# Mutations at the interface of a minibinder with a DUF4097 domain-containing protein

The target is a DUF4097 domain-containing protein from Thermococcus sp. Bubb.Bath.

Target sequence: MIFENVKEIEISTVNGKVEIEGWNNDHVEVSYTIHGEAEVEVEQRGEKLIIREEPKKKLLNLLGKSGWAEITIKVPRKVTVRASSVNGETRAGNASFDKVSTVNGRIELEDCEAGKISTVNGSITVTLSDFCDARIKVGRVNGTVTFEGIDPENPIIGTGEFEVKVSTVNGNIVVRRV

Starting binder sequence: GERRPITITLTKEDEDDDDGGTRQITLDVTIYFDEDGHVVDVDATPTGVVDPDAADTDDLVDLVYALVRSLQN

Predicted starting complex, target first:
Amino acid sequence: MIFENVKEIEISTVNGKVEIEGWNNDHVEVSYTIHGEAEVEVEQRGEKLIIREEPKKKLLNLLGKSGWAEITIKVPRKVTVRASSVNGETRAGNASFDKVSTVNGRIELEDCEAGKISTVNGSITVTLSDFCDARIKVGRVNGTVTFEGIDPENPIIGTGEFEVKVSTVNGNIVVRRV
Amino acid sequence: GERRPITITLTKEDEDDDDGGTRQITLDVTIYFDEDGHVVDVDATPTGVVDPDAADTDDLVDLVYALVRSLQN
């Protein structure tokens, strides 16, 4: 599926596995594979692309037998993504985010811009470029925080002009500098 | 001894739709403590109807984080 004139993407999943990859084209490409009884809806409203994944049979979801989708999004870096998940994994490379959140799931961002990254149960790995000018704020209740290539006592890259919030209730956080 | 776990049900609703349905996410959040009252585990289980449009998951994560922090005091 190809979408033109997109400035922001909002993606919401229940059990879906999401992969978001930056590319050098001007349009957005969305593809997905459905496993079991799940559905994916994709709708463009002006410059906003809205993507939703959910199981079709909610009783089976409660029993752990519900369907899910693998969703791949190829996106220009200038497009801002907002990702939400309940039980899903989110992976991204070379992309820009306002927020990424999940209740139960891992978040893995490589060479991405992000304002806020959060989970209840899950590990977060964020790799930041030298050019992001980020000031990193980390919160956790149970788990570890590791900085690689970044001073944990003064977690600033470049000017520190842009705040990056990373938080989990239960899980490990790794913030690394390229 | 262990302090007993606390279970709290969080429901976020988004009223509204042309078709009269209510969209919601309900989470049963169970918080586990050690002998010193520190939180050592959290389980967040979706219950009932799970609709990602009903709530921004970021808001739910913020609510759980704030709740757990308040119980650790």

All structures, and all verdicts on whether a mutation strengthens, weakens or maintains binding, are computed rather than measured.

## The binder's helix and strands against the target's valines

The first mutant carries V64F in the binder's helix, and its predicted affinity is far lower than that of the starting design, which serves as the initial reference. Binder V64 rests against target V120, a small hydrophobic residue in a loop. With phenylalanine in its place, the binder cannot be positioned reliably on the target, so the new contacts are unknown. The ring may be too large for a space that valine fits.

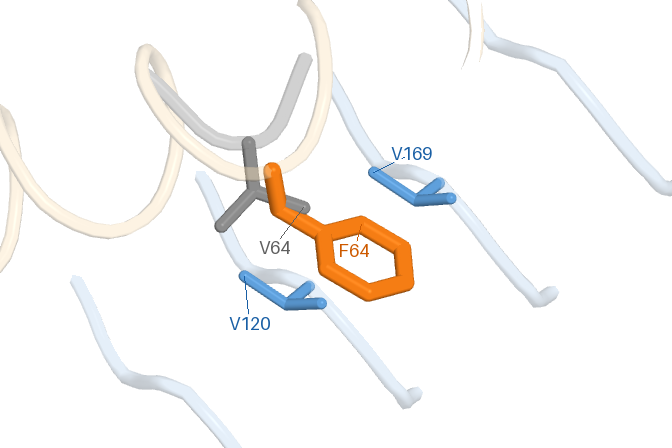
V64F is shown with target V120 and V169, with the old side chain in gray, the new one in orange and target residues in blue. Only one of the repeated predictions is pictured each time, with dashes for its possible hydrogen bonds; the text follows the consensus of the predictions, so the two can differ.

With P46S, in the third strand, the design is expected to be a weaker binder than the reference. Binder P46 lies against target V86, whereas the serine mutant yields no dependable model of the complex. Exchanging a nonpolar ring for a small polar group probably sacrifices that hydrophobic contact, and it may also loosen the backbone of a strand that hydrogen-bonds to the target.

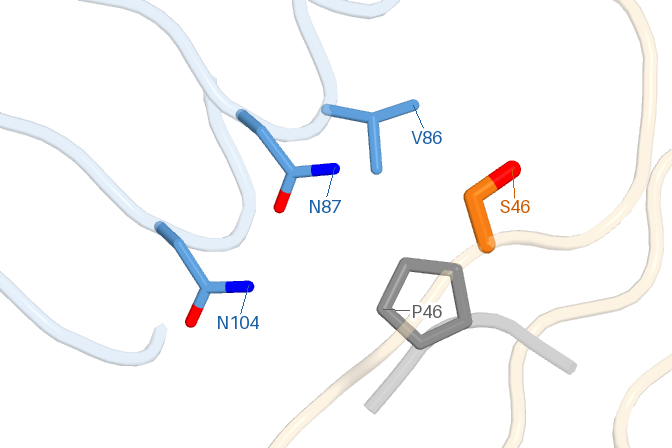
The P46S mutation is shown with target V86, N87 and N104.

I25R, in the second strand, lowers predicted affinity. Binder I25 only grazes target V86, so the loss of a direct contact explains little, and the placement of the arginine mutant is too uncertain to interpret. One possibility is that isoleucine supports the binder's own fold; another is that a long, charged side chain is poorly accommodated beside a target valine. The starting design remains the reference.

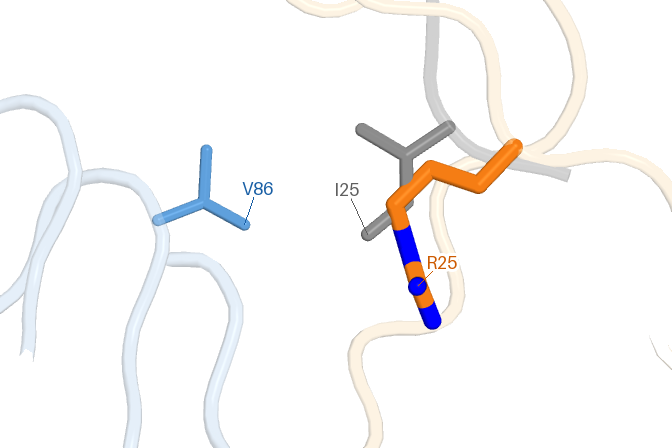
Binder position 25 appears before and after I25R, alongside target V86.

## The loop and the beginning of the helix

D51R changes the loop between the third strand and the helix, and predicted affinity is far higher. Binder D51 sits close to target E54, bringing negative charges together. R51 removes that pairing and makes a backbone hydrogen bond with the same glutamate, so relief of charge repulsion is a plausible source of the gain.

Other contacts shift as well. Binder D18 gains a salt bridge with target R45, and binder V49 takes over from its neighbor V50 against target V14. Binder P52 exchanges its packing against target S12 for a backbone hydrogen bond, while binder D53 stops packing against target R52 but keeps their salt bridge. D51R is carried forward, and this mutant becomes the reference.

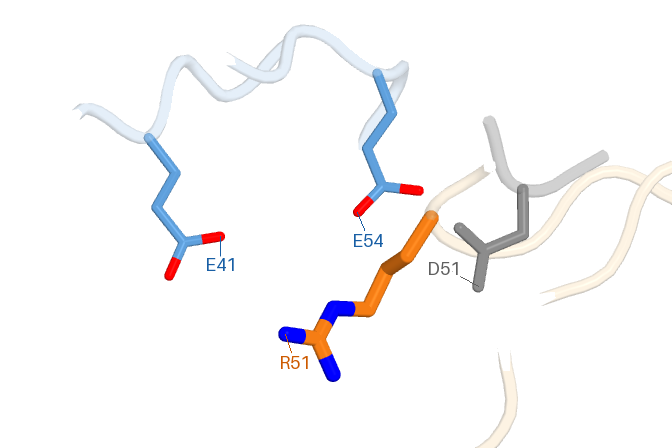
The D51R mutation is shown with target E41 and E54.

Adding T57Y, near the beginning of the helix, gives a design expected to be a much weaker binder than the D51R reference. Binder T57 sits against target S84, on a strand. No trustworthy arrangement of the complex emerges with tyrosine, which suggests, without establishing it, that the helix lies too close to the target here to admit a large ring.

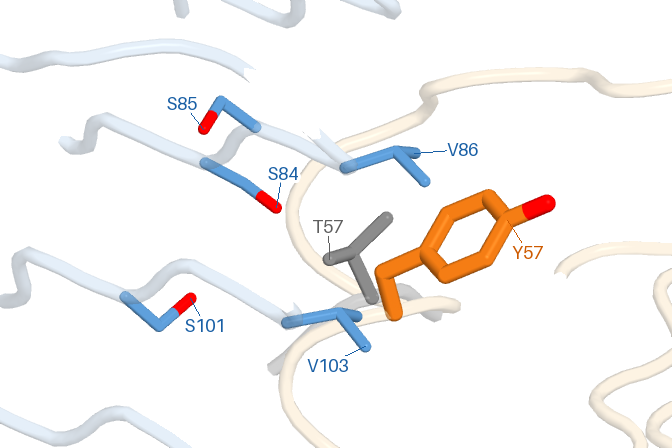
T57Y is drawn with target S84, S85, V86, S101 and V103.

Histidine at the same position, T57H, makes predicted affinity far lower. Where threonine contacts target S84, histidine spreads across target S84, S85, V86, S101, T102 and V103, hydrogen-bonding to S101 and to the backbone of S85. Binder P52 and A54 gain contacts with target S12, but binder V61 loses its packing against target V103. The longer contact list does not account for the result; the ring may obtain those contacts by disturbing how the helix sits.

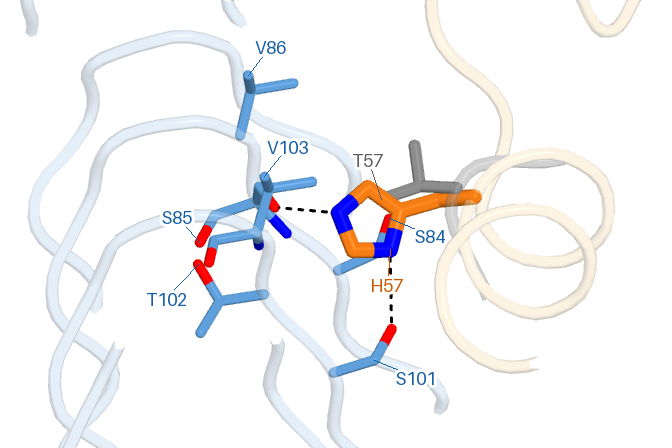
T57H is drawn with target S84 to V86 and S101 to V103.

The T57N mutant is expected to bind far more weakly than the reference. Asparagine keeps the contact with target S84 and adds a hydrogen bond to the backbone of target S85. Next to it, binder D58 switches its salt bridge from target R82 to K99 and loses its hydrogen bond to target S101. Asparagine is close to threonine in size, so bulk alone cannot explain all three replacements. Each lacks threonine's compact, β-branched shape, which may be what suits this site.

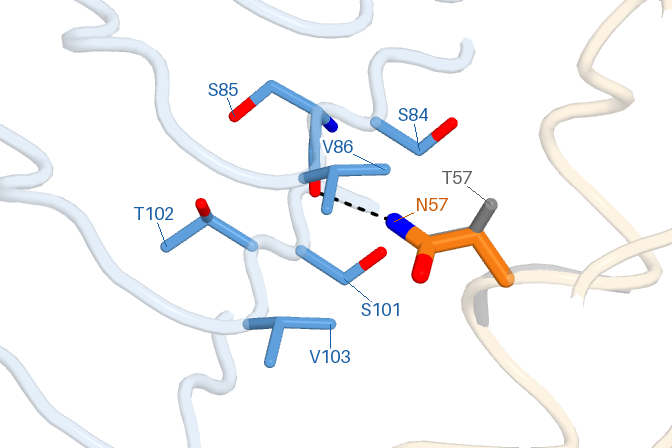
The view of T57N includes target S84, S85 and S101 and their neighbors.

D53E lengthens an acidic side chain in the loop, and predicted affinity falls sharply. Binder D53 forms a salt bridge with target R52 while lying near the like-charged target E10. Glutamate stays near that acid but loses the salt bridge, making a backbone hydrogen bond with target S12 instead. Several contacts that arrived with D51R also disappear: those of binder V49 with target V14, binder R51 with target E54, and binder P52 with target S12. The extra length seems to rearrange the loop, at a cost that new polar contacts from binder D56 and T57 do not offset.

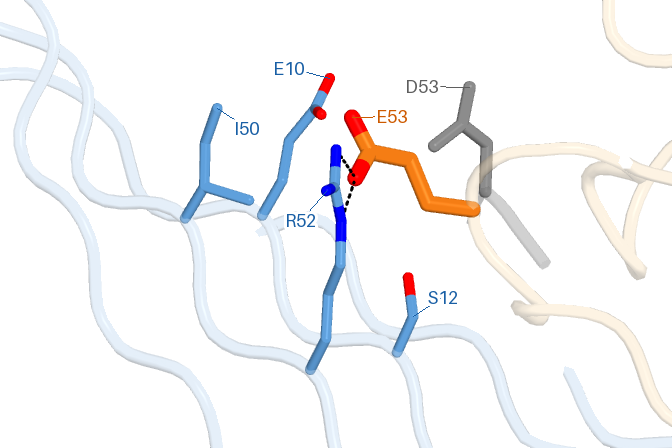
The D53E mutation is shown with target E10, S12, I50 and R52.

For A55Y, in the first turn of the helix, predicted affinity is far lower. Binder A55 has only a marginal contact with target R82, and Y55 makes a backbone hydrogen bond with target S12 without gaining any packing for its ring. Binder V49 leaves target V14, and binder D58 trades target R82 for K99. The binder probably shifts to accommodate the tyrosine, and a new salt bridge between binder R51 and target E54 is not enough to compensate.

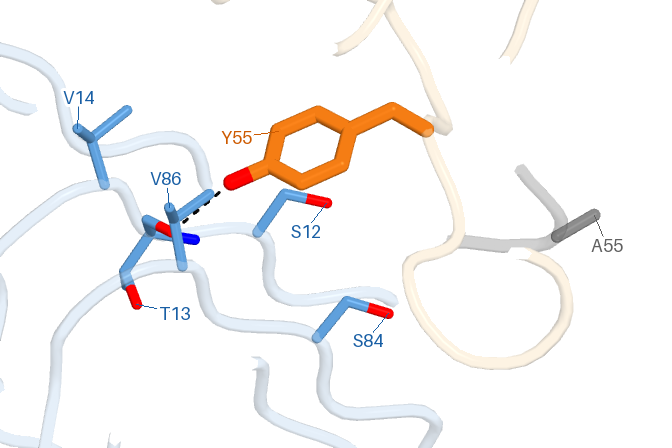
A55Y is shown with target S12, T13, V14, S84 and V86, with the old binder superimposed on the new pose.

## The middle of the third strand

D43L leaves predicted affinity essentially unchanged. Aspartate and leucine alike only brush target N121. Tolerance of such different side chains suggests that this one contributes little to the interface, although the flanking binder residues V42 and A44 make backbone hydrogen bonds with the target. The mutation is not retained, and the reference still carries only D51R.

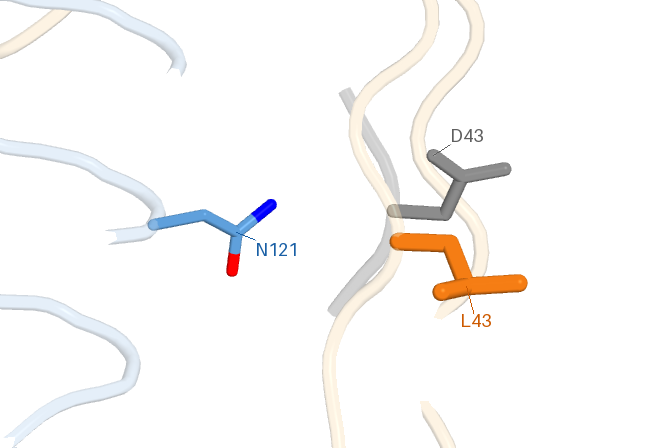
Binder position 43 appears before and after D43L, alongside target N121.

## The ends of the helix and the loop before the third strand

A54G, at the beginning of the helix, is expected to give a much weaker binder. Binder A54 lies against target E10 and R82, whereas glycine scarcely reaches target E10 and S12. The salt bridge between binder D18 and target R45 is lost, and binder D58 moves from target R82 to K99. Removing the methyl group takes away packing surface, and the flexibility of glycine may also destabilize the first helical turn.

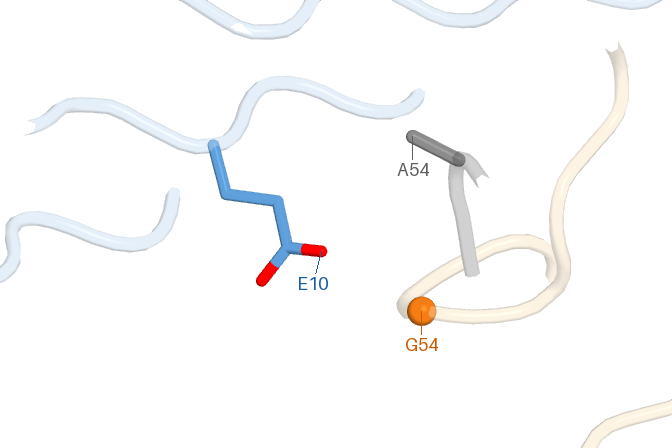
A54G is shown with target E10, with the old binder overlaid on the new pose.

With lysine at this position, A54K, predicted affinity is far below that of the reference. The alanine's contacts with target E10 and R82 vanish, and the lysine finds no consistent partner. Binder D56 and D58 gain salt bridges with target K99, but D58 loses its links to target R82 and S101. Although lysine could in principle pair with target E10, a long, positive side chain may be a poor match for a site that also includes target R82.

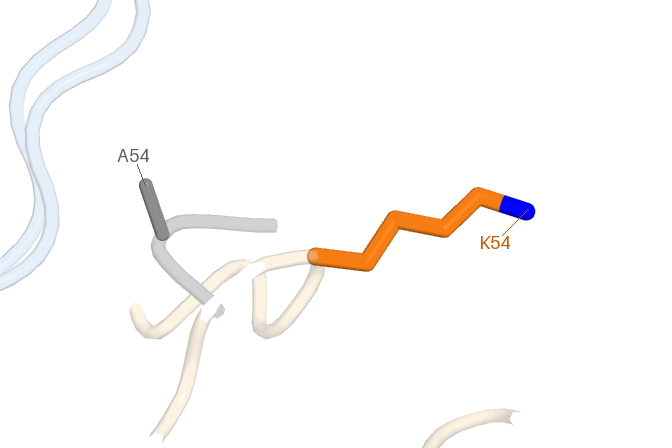
A54K is shown with the old binder superimposed on the new pose and no target residue near enough to draw.

Y65R, toward the far end of the helix, greatly reduces predicted affinity. Binder Y65 covers a patch formed by target G139, R140, V141, T168 and V169. Arginine gives up this patch and instead touches and hydrogen-bonds to target S167, while binder R69 loses contact with target V141. A broad aromatic ring apparently suits this surface of backbone and valines better than a flexible, charged chain does.

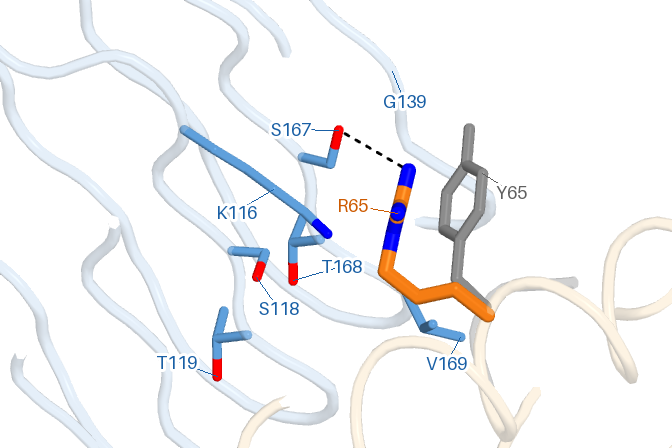
The view of Y65R includes target G139, S167, T168 and V169.

The V39S mutant, altered in the loop before the third strand, is expected to be a far weaker binder. Binder V39 makes hydrophobic contact with target V141. Serine replaces this with a hydrogen bond to target N142, and binder V40 loses its backbone hydrogen bond to that asparagine. The hydroxyl may thus displace an existing bond while also forfeiting nonpolar packing. New salt bridges elsewhere, from binder R51 and D58, do not make up the difference.

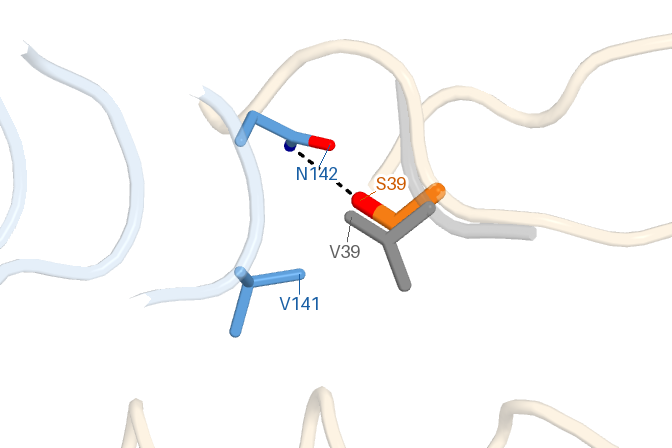
The V39S mutation is shown with target V141 and N142.

A54V places valine at the beginning of the helix, and predicted affinity is higher. Whereas alanine contacts target E10 and R82, valine settles against target R82, A83, S84 and K99. Binder D58 exchanges its salt bridge with target R82 for bridges with target K99 and K116, and binder D53 no longer lies close to the like charge of target E10.

Taken with the glycine and lysine mutants, this suggests that the site favors a compact hydrophobic group large enough to fill it. The new D58 bridges are unlikely to be the whole explanation, because they also appear with V39S. A54V joins D51R in the reference.

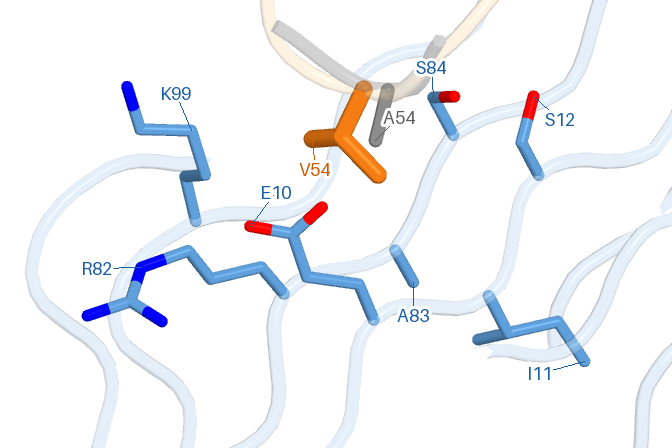
A54V is drawn with target E10 to S12, R82 to S84 and K99.

R69K, at the far end of the helix, has about the same predicted affinity as this reference. Both side chains lie against target V141, presumably through their aliphatic portions, so the arginine's guanidinium group seems dispensable. Binder R51 loses a backbone hydrogen bond to target R52 with no evident cost. The reference keeps R69.

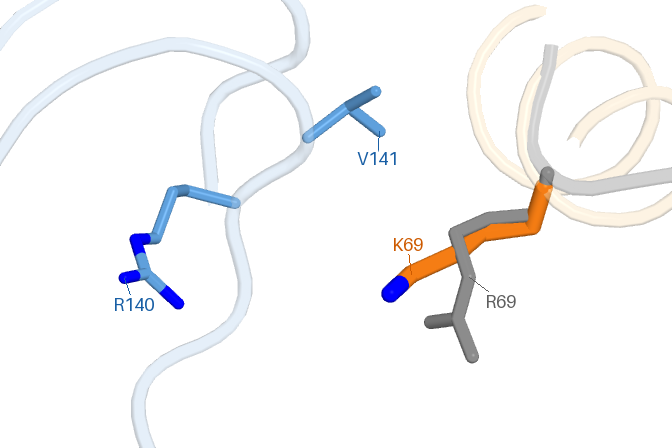
The R69K mutation is shown with target R140 and V141.

## The interface as a whole

The best design overall carries D51R and A54V. Its predicted affinity is far higher than that of the starting design, and its interface is modelled with confidence.

Final binder sequence: GERRPITITLTKEDEDDDDGGTRQITLDVTIYFDEDGHVVDVDATPTGVVRPDVADTDDLVDLVYALVRSLQN

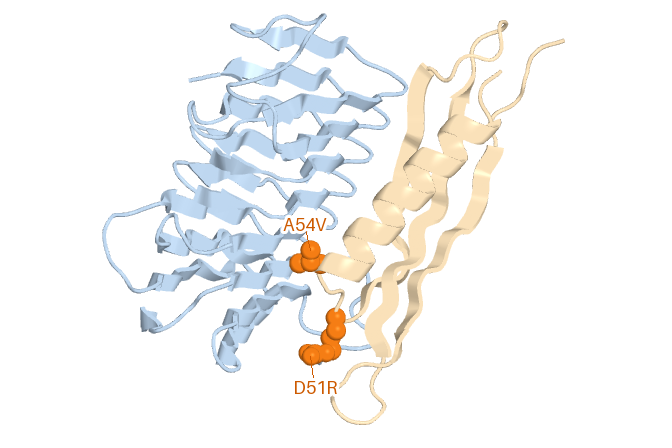
The whole final complex is shown with the target in pale blue, the binder in pale orange and the side chains changed by D51R and A54V as orange spheres.

The predictions favor a binder that covers the target's loop valines with closely fitting nonpolar groups. Binder V39 meets target V141, binder P46 meets target V86, and binder V64 meets target V120, while the aromatic ring of binder Y65 spans the patch around target V141 and V169. Binder L27, V49, V61 and V68 extend this surface, and binder V40, V42 and A44 make backbone hydrogen bonds with target N142, N121 and N104, respectively, although none of these supporting positions is tested by mutation.

Around the beginning of the helix, the predictions favor complementary charge and compact shape. Binder position 51 does better with arginine than with an acid near target E54, and in the final model it forms a salt bridge with target E41. Position 53 prefers aspartate to the longer glutamate, position 54 a small branched hydrophobe such as valine, and position 57 threonine. The acids of binder D58 and D62 pair with the basic patch at target K99 and K116. Binder positions 43 and 69 tolerate the replacements tried.

The binder changes to avoid, according to the predictions, are rings at positions 55, 57 and 64, asparagine at 57, glycine or lysine at 54, and polar or charged replacements like those tried at 25, 39, 46 and 65. Extra hydrogen bonds and salt bridges are not expected to strengthen binding when they come at the expense of the existing fit.